The target is a bacterial S-adenosylmethionine tRNA ribosyltransferase.

Target sequence: MAAQNNDTRGSNRDVRTAIMQLLAARGPDKTICPSEAARRVRPDAWRPLLPIVREAAGQLAAAGTIVVQQGDRTVDVADARGPIRLALASGKSQQQNSQDEKPDP

Starting nanobody, numbered sequentially along the chain: QVQLQESGGGLVQPGGSLRLSCAASGSIASIALVGWYRQPPGKQREWVATILRSGETFYADSVKGRFAISRDNAKNTVYLQMNDLKPEDTAVYYCNAIERGGSSWGQGTQVTVSS

Predicted complex (target, then binder):
């Protein structure tokens, strides 16, 4: 019997909570990366949570709660390749002409 | 676009309760989330609680179990019930709404917890 008890529903709920707590605490003008949410849930074993973080981010984005960004652009997480940032769905990031914002991996 | 007005602040003794209201100028049913933030004297604004359009709620660890956020879509109002208040809860409390097109902040309401 496979004893791998990877409860993806429990992990998704924990990751959703971590995303929302981090974004709310950082405020509507800031972003987080997926590894921050994963590490908040499991600091010592967070990498396996990264796909779950992307799934939860997609759910929150579909609900209009957050946006997924690459650089200055809002993207669909399902189509995104490479590093992403998560932000509260403020819409106030219009016309950011900063050249130096770079997402951390 | 939506305008927010907080009310319900005041002076209360430790252990007391207050209910803050955040009244919106328009329908809150479509607003993605509403949050309460607070700014203690001499400190940066900090997050308190958030309620999503779905009704799901989230709390900062410092207030969990003592504060409850709720919404009444018919009255276009979000509430923060604050129980077992402590001196460290003293702050100006702000509500913030995130909607399509931007975020909106209220003007704030003062809560003072003192003997």
């Amino acid at each position: 019997m496979a004893a791998q008890n990877n409860d993806t529903r429990g992990s998704n709920r924990d990751v959703r909570t971590a995303i929302m707590q981090l974004l709310a605490a950082r405020g509507p003008d800031k972003t987080i990366c997926p590894s921050e949410a994963a590490r908040r849930v499991r600091p010592d074993a967070w990498r396996p949570l990264l796909p779950i973080v992307r799934e939860a981010a997609g759910q929150l984005a579909a609900a209009g709660t957050i946006v997924v960004q690459q650089g200055d652009r809002t993207v669909d997480v399902a189509d995104a390749r490479g590093p992403i940032r998560l932000a509260l769905a403020s819409g106030k990031s219009q016309q950011q002409n900063s050249q130096d914002e770079k997402p951390d991996p | 676009q939506v305008q927010l007005q907080e009310s319900g602040g005041g002076l209360v003794q430790p252990g007391g309760s207050l209910r803050l209201s955040c009244a919106a100028s328009g329908s809150i049913a479509s607003i993605a989330l509403v949050g309460w933030y607070r700014q203690p004297p001499g400190k940066q604004r900090e997050w308190v609680a958030t309620i999503l359009r779905s009704g799901e709620t989230f709390y900062a660890d410092s207030v969990k179990g003592r504060f409850a956020i709720s919404r009444d879509n018919a009255k276009n109002t979000v509430y923060l019930q604050m129980n077992d208040l402590k001196p460290e809860d003293t702050a100006v409390y702000y509500c913030n709404a995130i909607e399509r097109g931007g975020s909106s902040w209220g003007q704030g309401t003062q809560v003072t917890v003192s003997s």

Every structure and outcome here is a computed prediction, and none has been confirmed by experiment.

The first design makes the mutation S103A in the binder's CDR3, where Ser103 lightly brushes the target's Pro28, Ser90 and Lys92. Following S103A, the binder is predicted to bind much more weakly, so the starting sequence remains the working design. The variant has no reliable pose. Only a hydroxyl is removed, which may help shape the loop, but such faint contacts don't explain so large a loss.

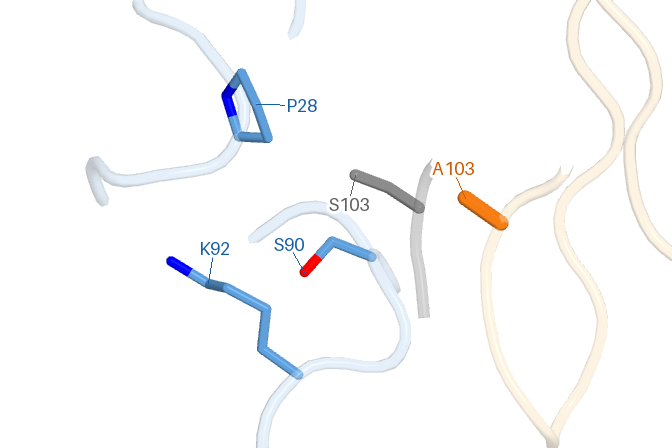
S103A beside the target's Pro28, Ser90 and Lys92, with the old side chain in gray, the new one in orange and target residues in blue. These views use one predicted model apiece and draw its polar contacts as dashes; the text goes by what most predictions agree on, which may be fewer bonds.

Next come E99K and G102N, both in CDR3. Glu99 grazes the target's Ala89 and Ser90, and Gly102 grazes Ser90, Gly91 and Lys92. The predicted consequence for complex formation is a gain, and this becomes the working design. Lys99 only skims Ala89, but Asn102 forms a backbone-to-backbone hydrogen bond with Ser90, and the binder's Ile98 now packs against the target's Leu88. Replacing a flexible glycine may steady the loop, though either mutation could be responsible.

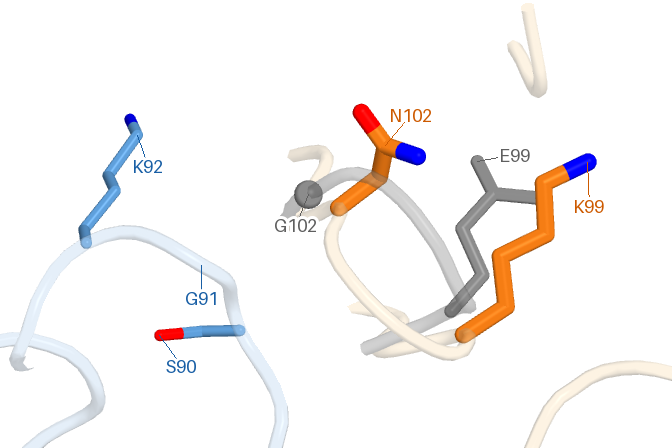
G102N and E99K, with the target's Ser90, Gly91 and Lys92.

R100N and G101W change the two residues in between. Arg100 has only slight contact with the target's Ala89, while Gly101 hydrogen-bonds to it, backbone to backbone. Set against the working design, this variant is predicted to bind far more weakly, and it is dropped. No dependable pose emerges. Tryptophan may not fit where glycine brings the two backbones together, but losing the arginine could also matter.

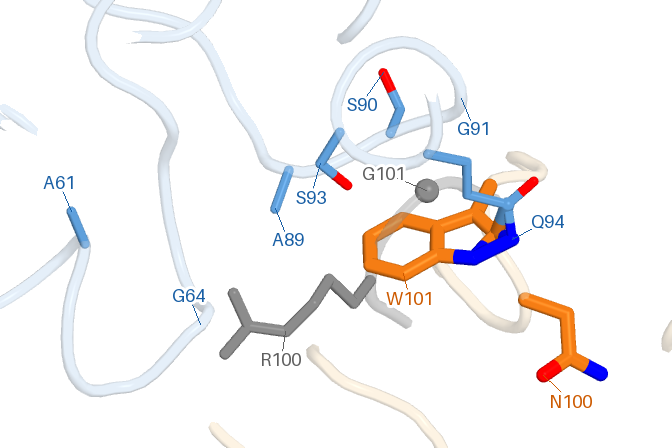
G101W and R100N, with target residues including Gly64, Ala89, Ser90 and Gly91.

N102I puts a branched, hydrophobic side chain on the residue whose backbone bonds to the target's Ser90. After N102I, the binder is expected to bind more loosely, so Asn102 stays. Ile102 finds no stable contact, the pose shifts, and the binder's framework residue Tyr37 loses its hydrogen bond to the backbone of the target's Ala24. Isoleucine may suit this spot in the loop poorly, with effects that spread across the interface.

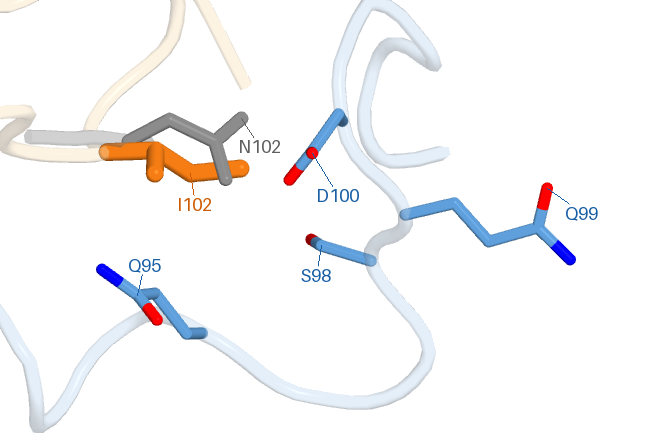
N102I, with the old binder laid onto the new pose and the target's Gln95, Ser98, Gln99 and Asp100 drawn.

In CDR1, L33F replaces a leucine that rests against the target's Thr65. With this mutation, predicted binding is much weaker, and the working design is unchanged. Phe33 packs against the target's Ala24 and Leu88 instead, in a shifted pose. The ring probably needs more room than the leucine, and its new contacts appear to come at the expense of the overall fit.

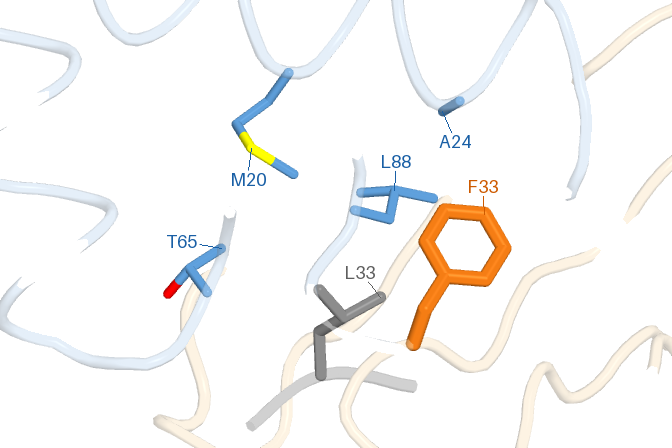
L33F among the target's Met20, Ala24, Thr65 and Leu88.

N102Y and S103F bring two aromatic rings into CDR3. In the working design, Asn102 has its backbone bond to the target's Ser90, and Ser103 packs against that same residue. The computed effect on the complex is a loss, and neither mutation is kept. Phe103 lies against the target's Pro28, but Tyr102 holds no lasting contact. Ring-on-proline packing is often favorable, yet here it seems not to make up for the lost hold on Ser90.

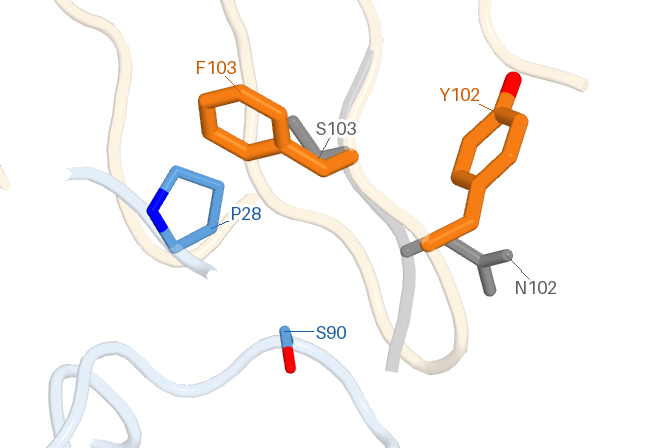
N102Y and S103F near the target's Pro28 and Ser90, with the old binder laid onto the new pose.

L52Q moves to CDR2, where Leu52 packs against the target's Thr65. Compared with the working design, the variant is expected to bind far more weakly, so Leu52 stays. The complex has no well-defined pose. Threonine offers a methyl group to pack against, and a polar amide is probably a poor substitute for leucine beside it.

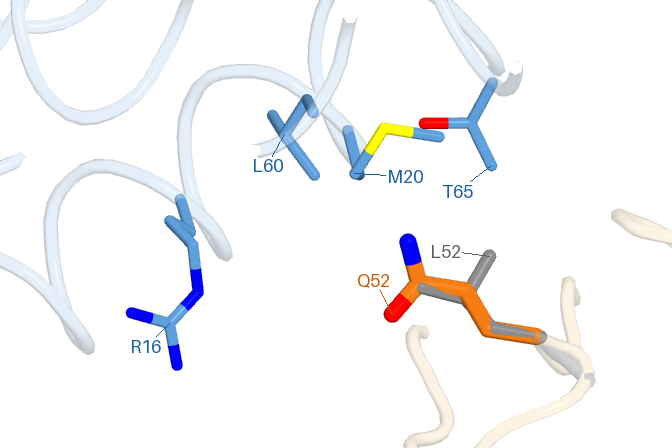
L52Q with the target's Arg16, Met20, Leu60 and Thr65.

A32I enlarges a CDR1 residue that just reaches the target's Gly64 and Thr65. After A32I, the binder is predicted to bind tighter, and the mutation joins the working design. Ile32 keeps both light contacts and adds another with the target's Ala89. It may fill a little space between two target loops, although contacts this slight explain the gain only in part.

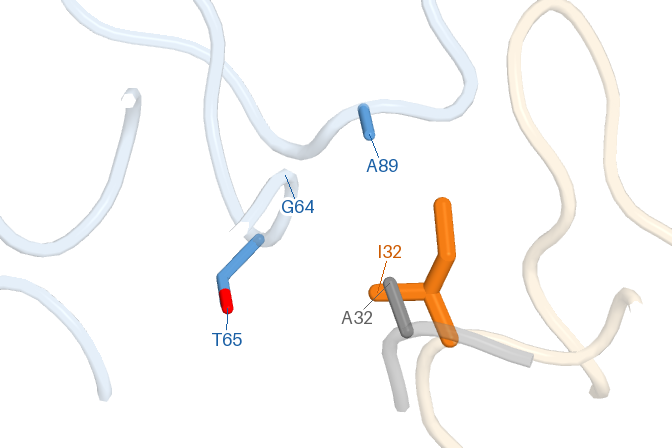
A32I with the target's Gly64, Thr65 and Ala89.

L33E and L52Y replace two leucines at once. Leu33 now sits loosely against the target's Met20, Thr65 and Leu88, and Leu52 packs on Thr65. Following these mutations, the binder is predicted to bind much more weakly, and both are discarded. No trustworthy pose is found. A charge among largely nonpolar neighbors could be costly, as could a bulky ring beside Thr65, and this design cannot separate the two.

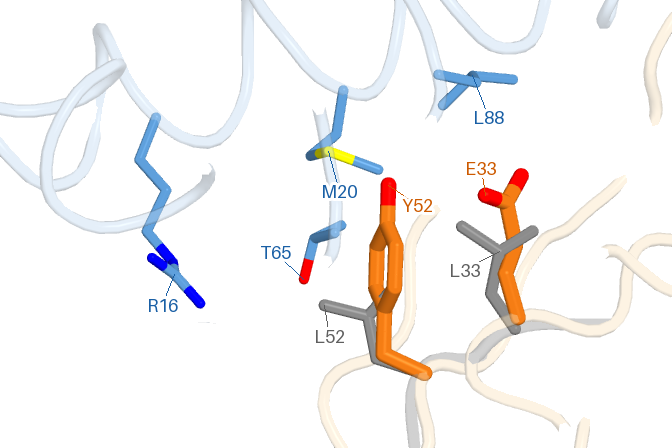
L52Y and L33E with the target's Arg16, Met20, Thr65 and Leu88, the variant laid onto the earlier design's pose.

L52N swaps the leucine on the target's Thr65 for a polar residue of similar size. The modelled result is a large loss of binding, and the leucine is retained. Asn52 does hydrogen-bond to Thr65, and the binder's Leu33 packs there too, but the pose moves. The binder loses Tyr37's bond to Ala24, Trp47's packing on Ala25 and Gly101's bond to Ala89. One new hydrogen bond seems a poor trade for packing that may position the whole nanobody.

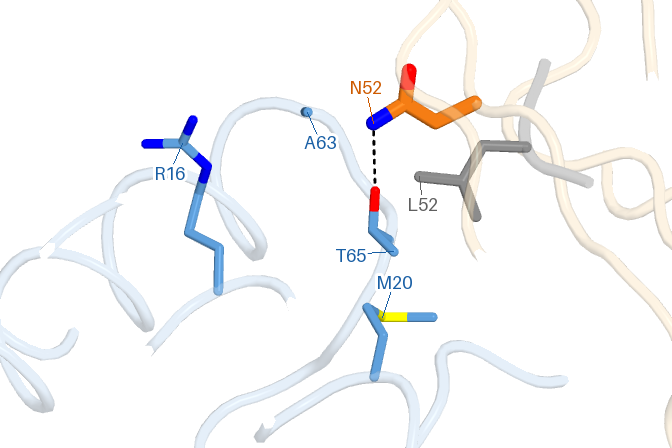
L52N with the target's Arg16, Met20, Ala63 and Thr65.

The next design pairs L52F with K99R. Leu52 leans on the target's Thr65, while Lys99 skims Ala89 and Ser90. Next to the working design, this variant is predicted to bind far more weakly, and it is set aside. Its pose is uncertain. K99R preserves the charge at a lightly engaged position, so the ring at 52 is the likelier cause, though unproven. Taken with the other substitutions there, it suggests that leucine's shape matters as well as its hydrophobicity.

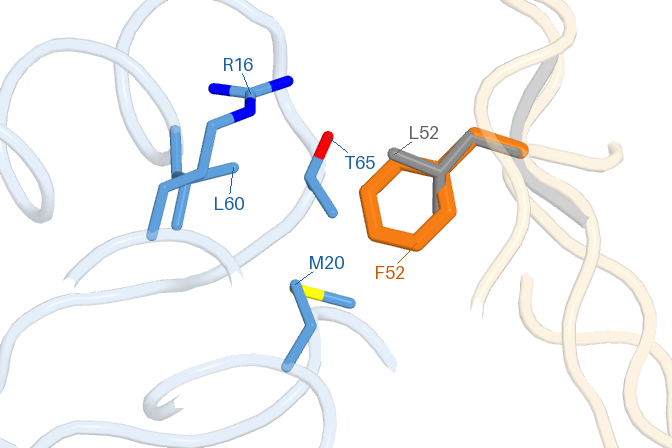
L52F with the target's Arg16, Met20, Leu60 and Thr65, the variant laid onto the earlier design's pose.

N102L returns to the CDR3 residue that pairs with the backbone of the target's Ser90. After N102L, the binder is expected to bind more loosely, and Asn102 remains. Leu102 keeps the backbone hydrogen bond, so the contacts don't account for the loss. Along with isoleucine and tyrosine, it suggests that large hydrophobic side chains are unwelcome here.

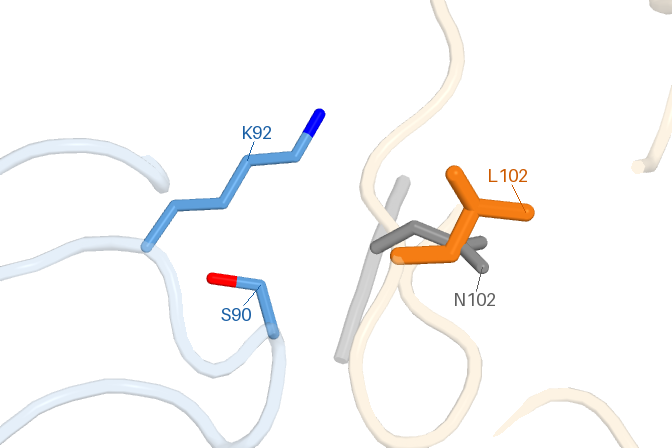
N102L beside the target's Ser90 and Lys92.

E56D shortens the CDR2 glutamate that forms a salt bridge with the target's Arg16, and I98Y enlarges the CDR3 isoleucine that packs against Leu88, Ala89 and Ser90. With both mutations, predicted binding is much weaker, and neither is carried forward. The variant settles into no convincing pose. Aspartate may fall short of the arginine, tyrosine may crowd the target's backbone, or both.

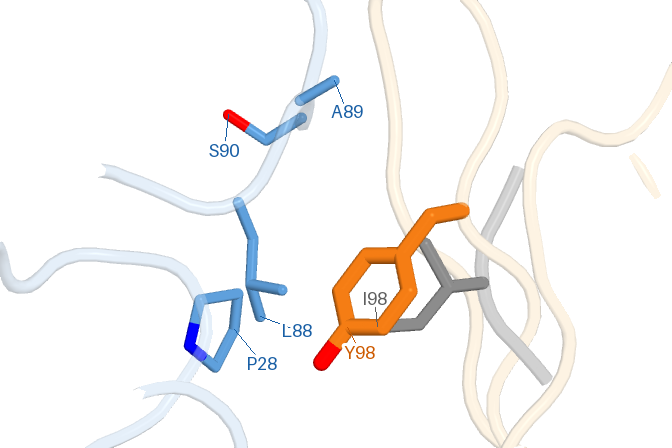
I98Y with the target's Pro28, Leu88, Ala89 and Ser90.

L33F now appears with Ile32 next door, in a binder whose Leu33 lightly touches the target's Met20, Thr65 and Leu88. The predicted consequence is a large loss, so Leu33 stays. Phe33 packs against Met20 and the binder's Phe58 against the target's Arg16, but the pose shifts. Trp47 loses its packing on the target's Ala25, and both Ile98 and Gly101 lose their hold on Ala89. In either background, the ring seems to push the binder out of place.

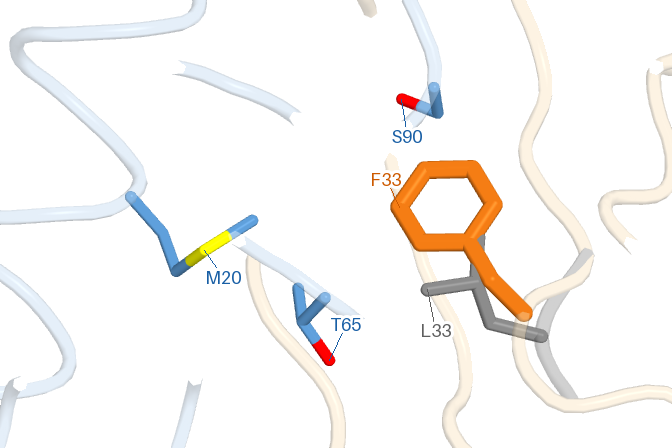
L33F with the target's Met20, Thr65 and Ser90, the old binder laid onto the new pose.

F58Y and N102S act on separate loops. In CDR2, Phe58 packs against Thr17 and Met20 on a target helix, and in CDR3, Asn102 bonds to the backbone of Ser90. Against the working design, this variant is predicted to bind tighter, and it takes over. Tyr58 preserves the packing and adds a hydrogen bond to the target's Arg16, while Ser102 keeps the backbone bond. The added hydroxyl on the ring is a plausible reason, but the serine may contribute too.

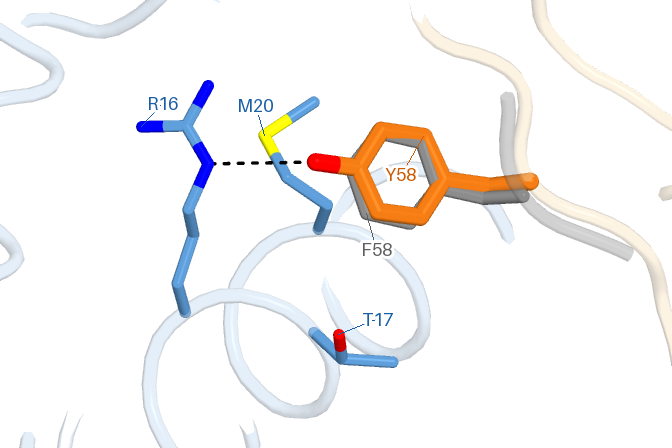
F58Y with the target's Arg16, Thr17 and Met20.

S102E places a negative charge on the residue bonded to the target's Ser90. After S102E, the binder is expected to bind about as before, and the working design keeps Ser102. Glu102 makes the same backbone hydrogen bond. The position appears to accept polar side chains of different lengths, perhaps because the contact runs through the main chain.

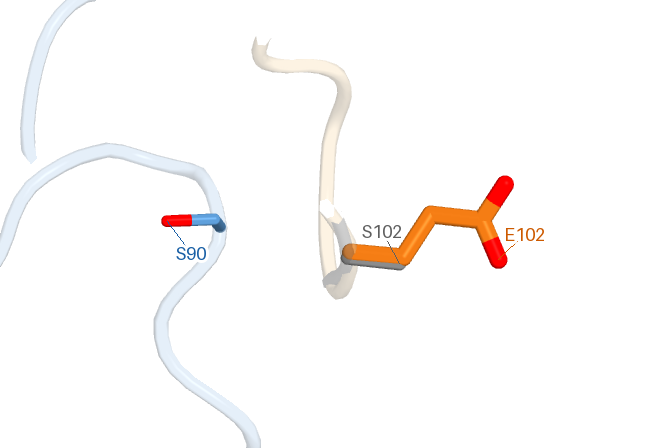
S102E beside the target's Ser90.

The best design overall carries A32I, F58Y, E99K and G102S, the last by way of asparagine. It is predicted to bind far more strongly than the starting nanobody, with a confidently modelled interface.

Final sequence: QVQLQESGGGLVQPGGSLRLSCAASGSIASIILVGWYRQPPGKQREWVATILRSGETYYADSVKGRFAISRDNAKNTVYLQMNDLKPEDTAVYYCNAIKRGSSSWGQGTQVTVSS

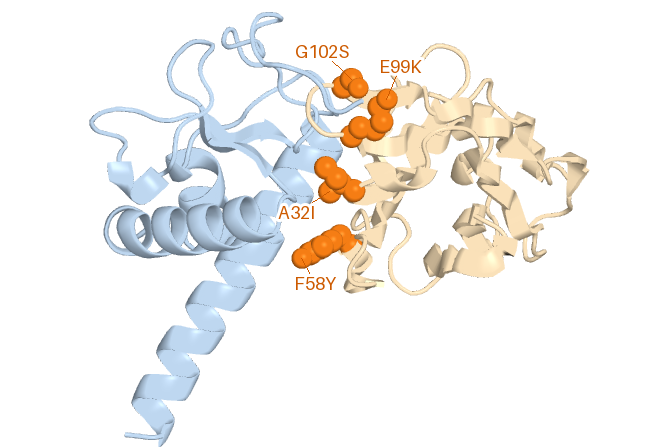
The whole final complex, with the target in pale blue, the binder in pale orange and the side chains that differ from the start as orange spheres.

The predictions favor a binder that holds both the target's helix from Arg16 to Ala25 and its loop at Ala89 and Ser90. Along the helix, the binder's Glu56 supplies an acid long enough to reach Arg16, and Tyr58 bonds to that arginine while packing on Thr17 and Met20. Trp47 covers Gln21, Ala24 and Ala25, Tyr37 bonds to the backbone of Ala24, and the backbone of Tyr59 bonds to Gln21.

Around the target's Thr65, the predictions favor aliphatic side chains on the binder: leucine at 33 and 52, and isoleucine at 32. In CDR3, they favor Ile98 against the target's Pro28, Ala89 and Ser90, glycine at 101 and a polar residue at 102 for the backbone bonds to Ala89 and Ser90, and Ser103 joining the framework's Trp105 against Pro28.

They disfavor aromatic or polar replacements for the two leucines, large hydrophobic residues at 102 and alanine at 103. Bulky rings at 98 and 101 are also suspect, though each was tried only alongside another mutation. Above all, the predictions favor modest additions that preserve the pose over new contacts that displace it.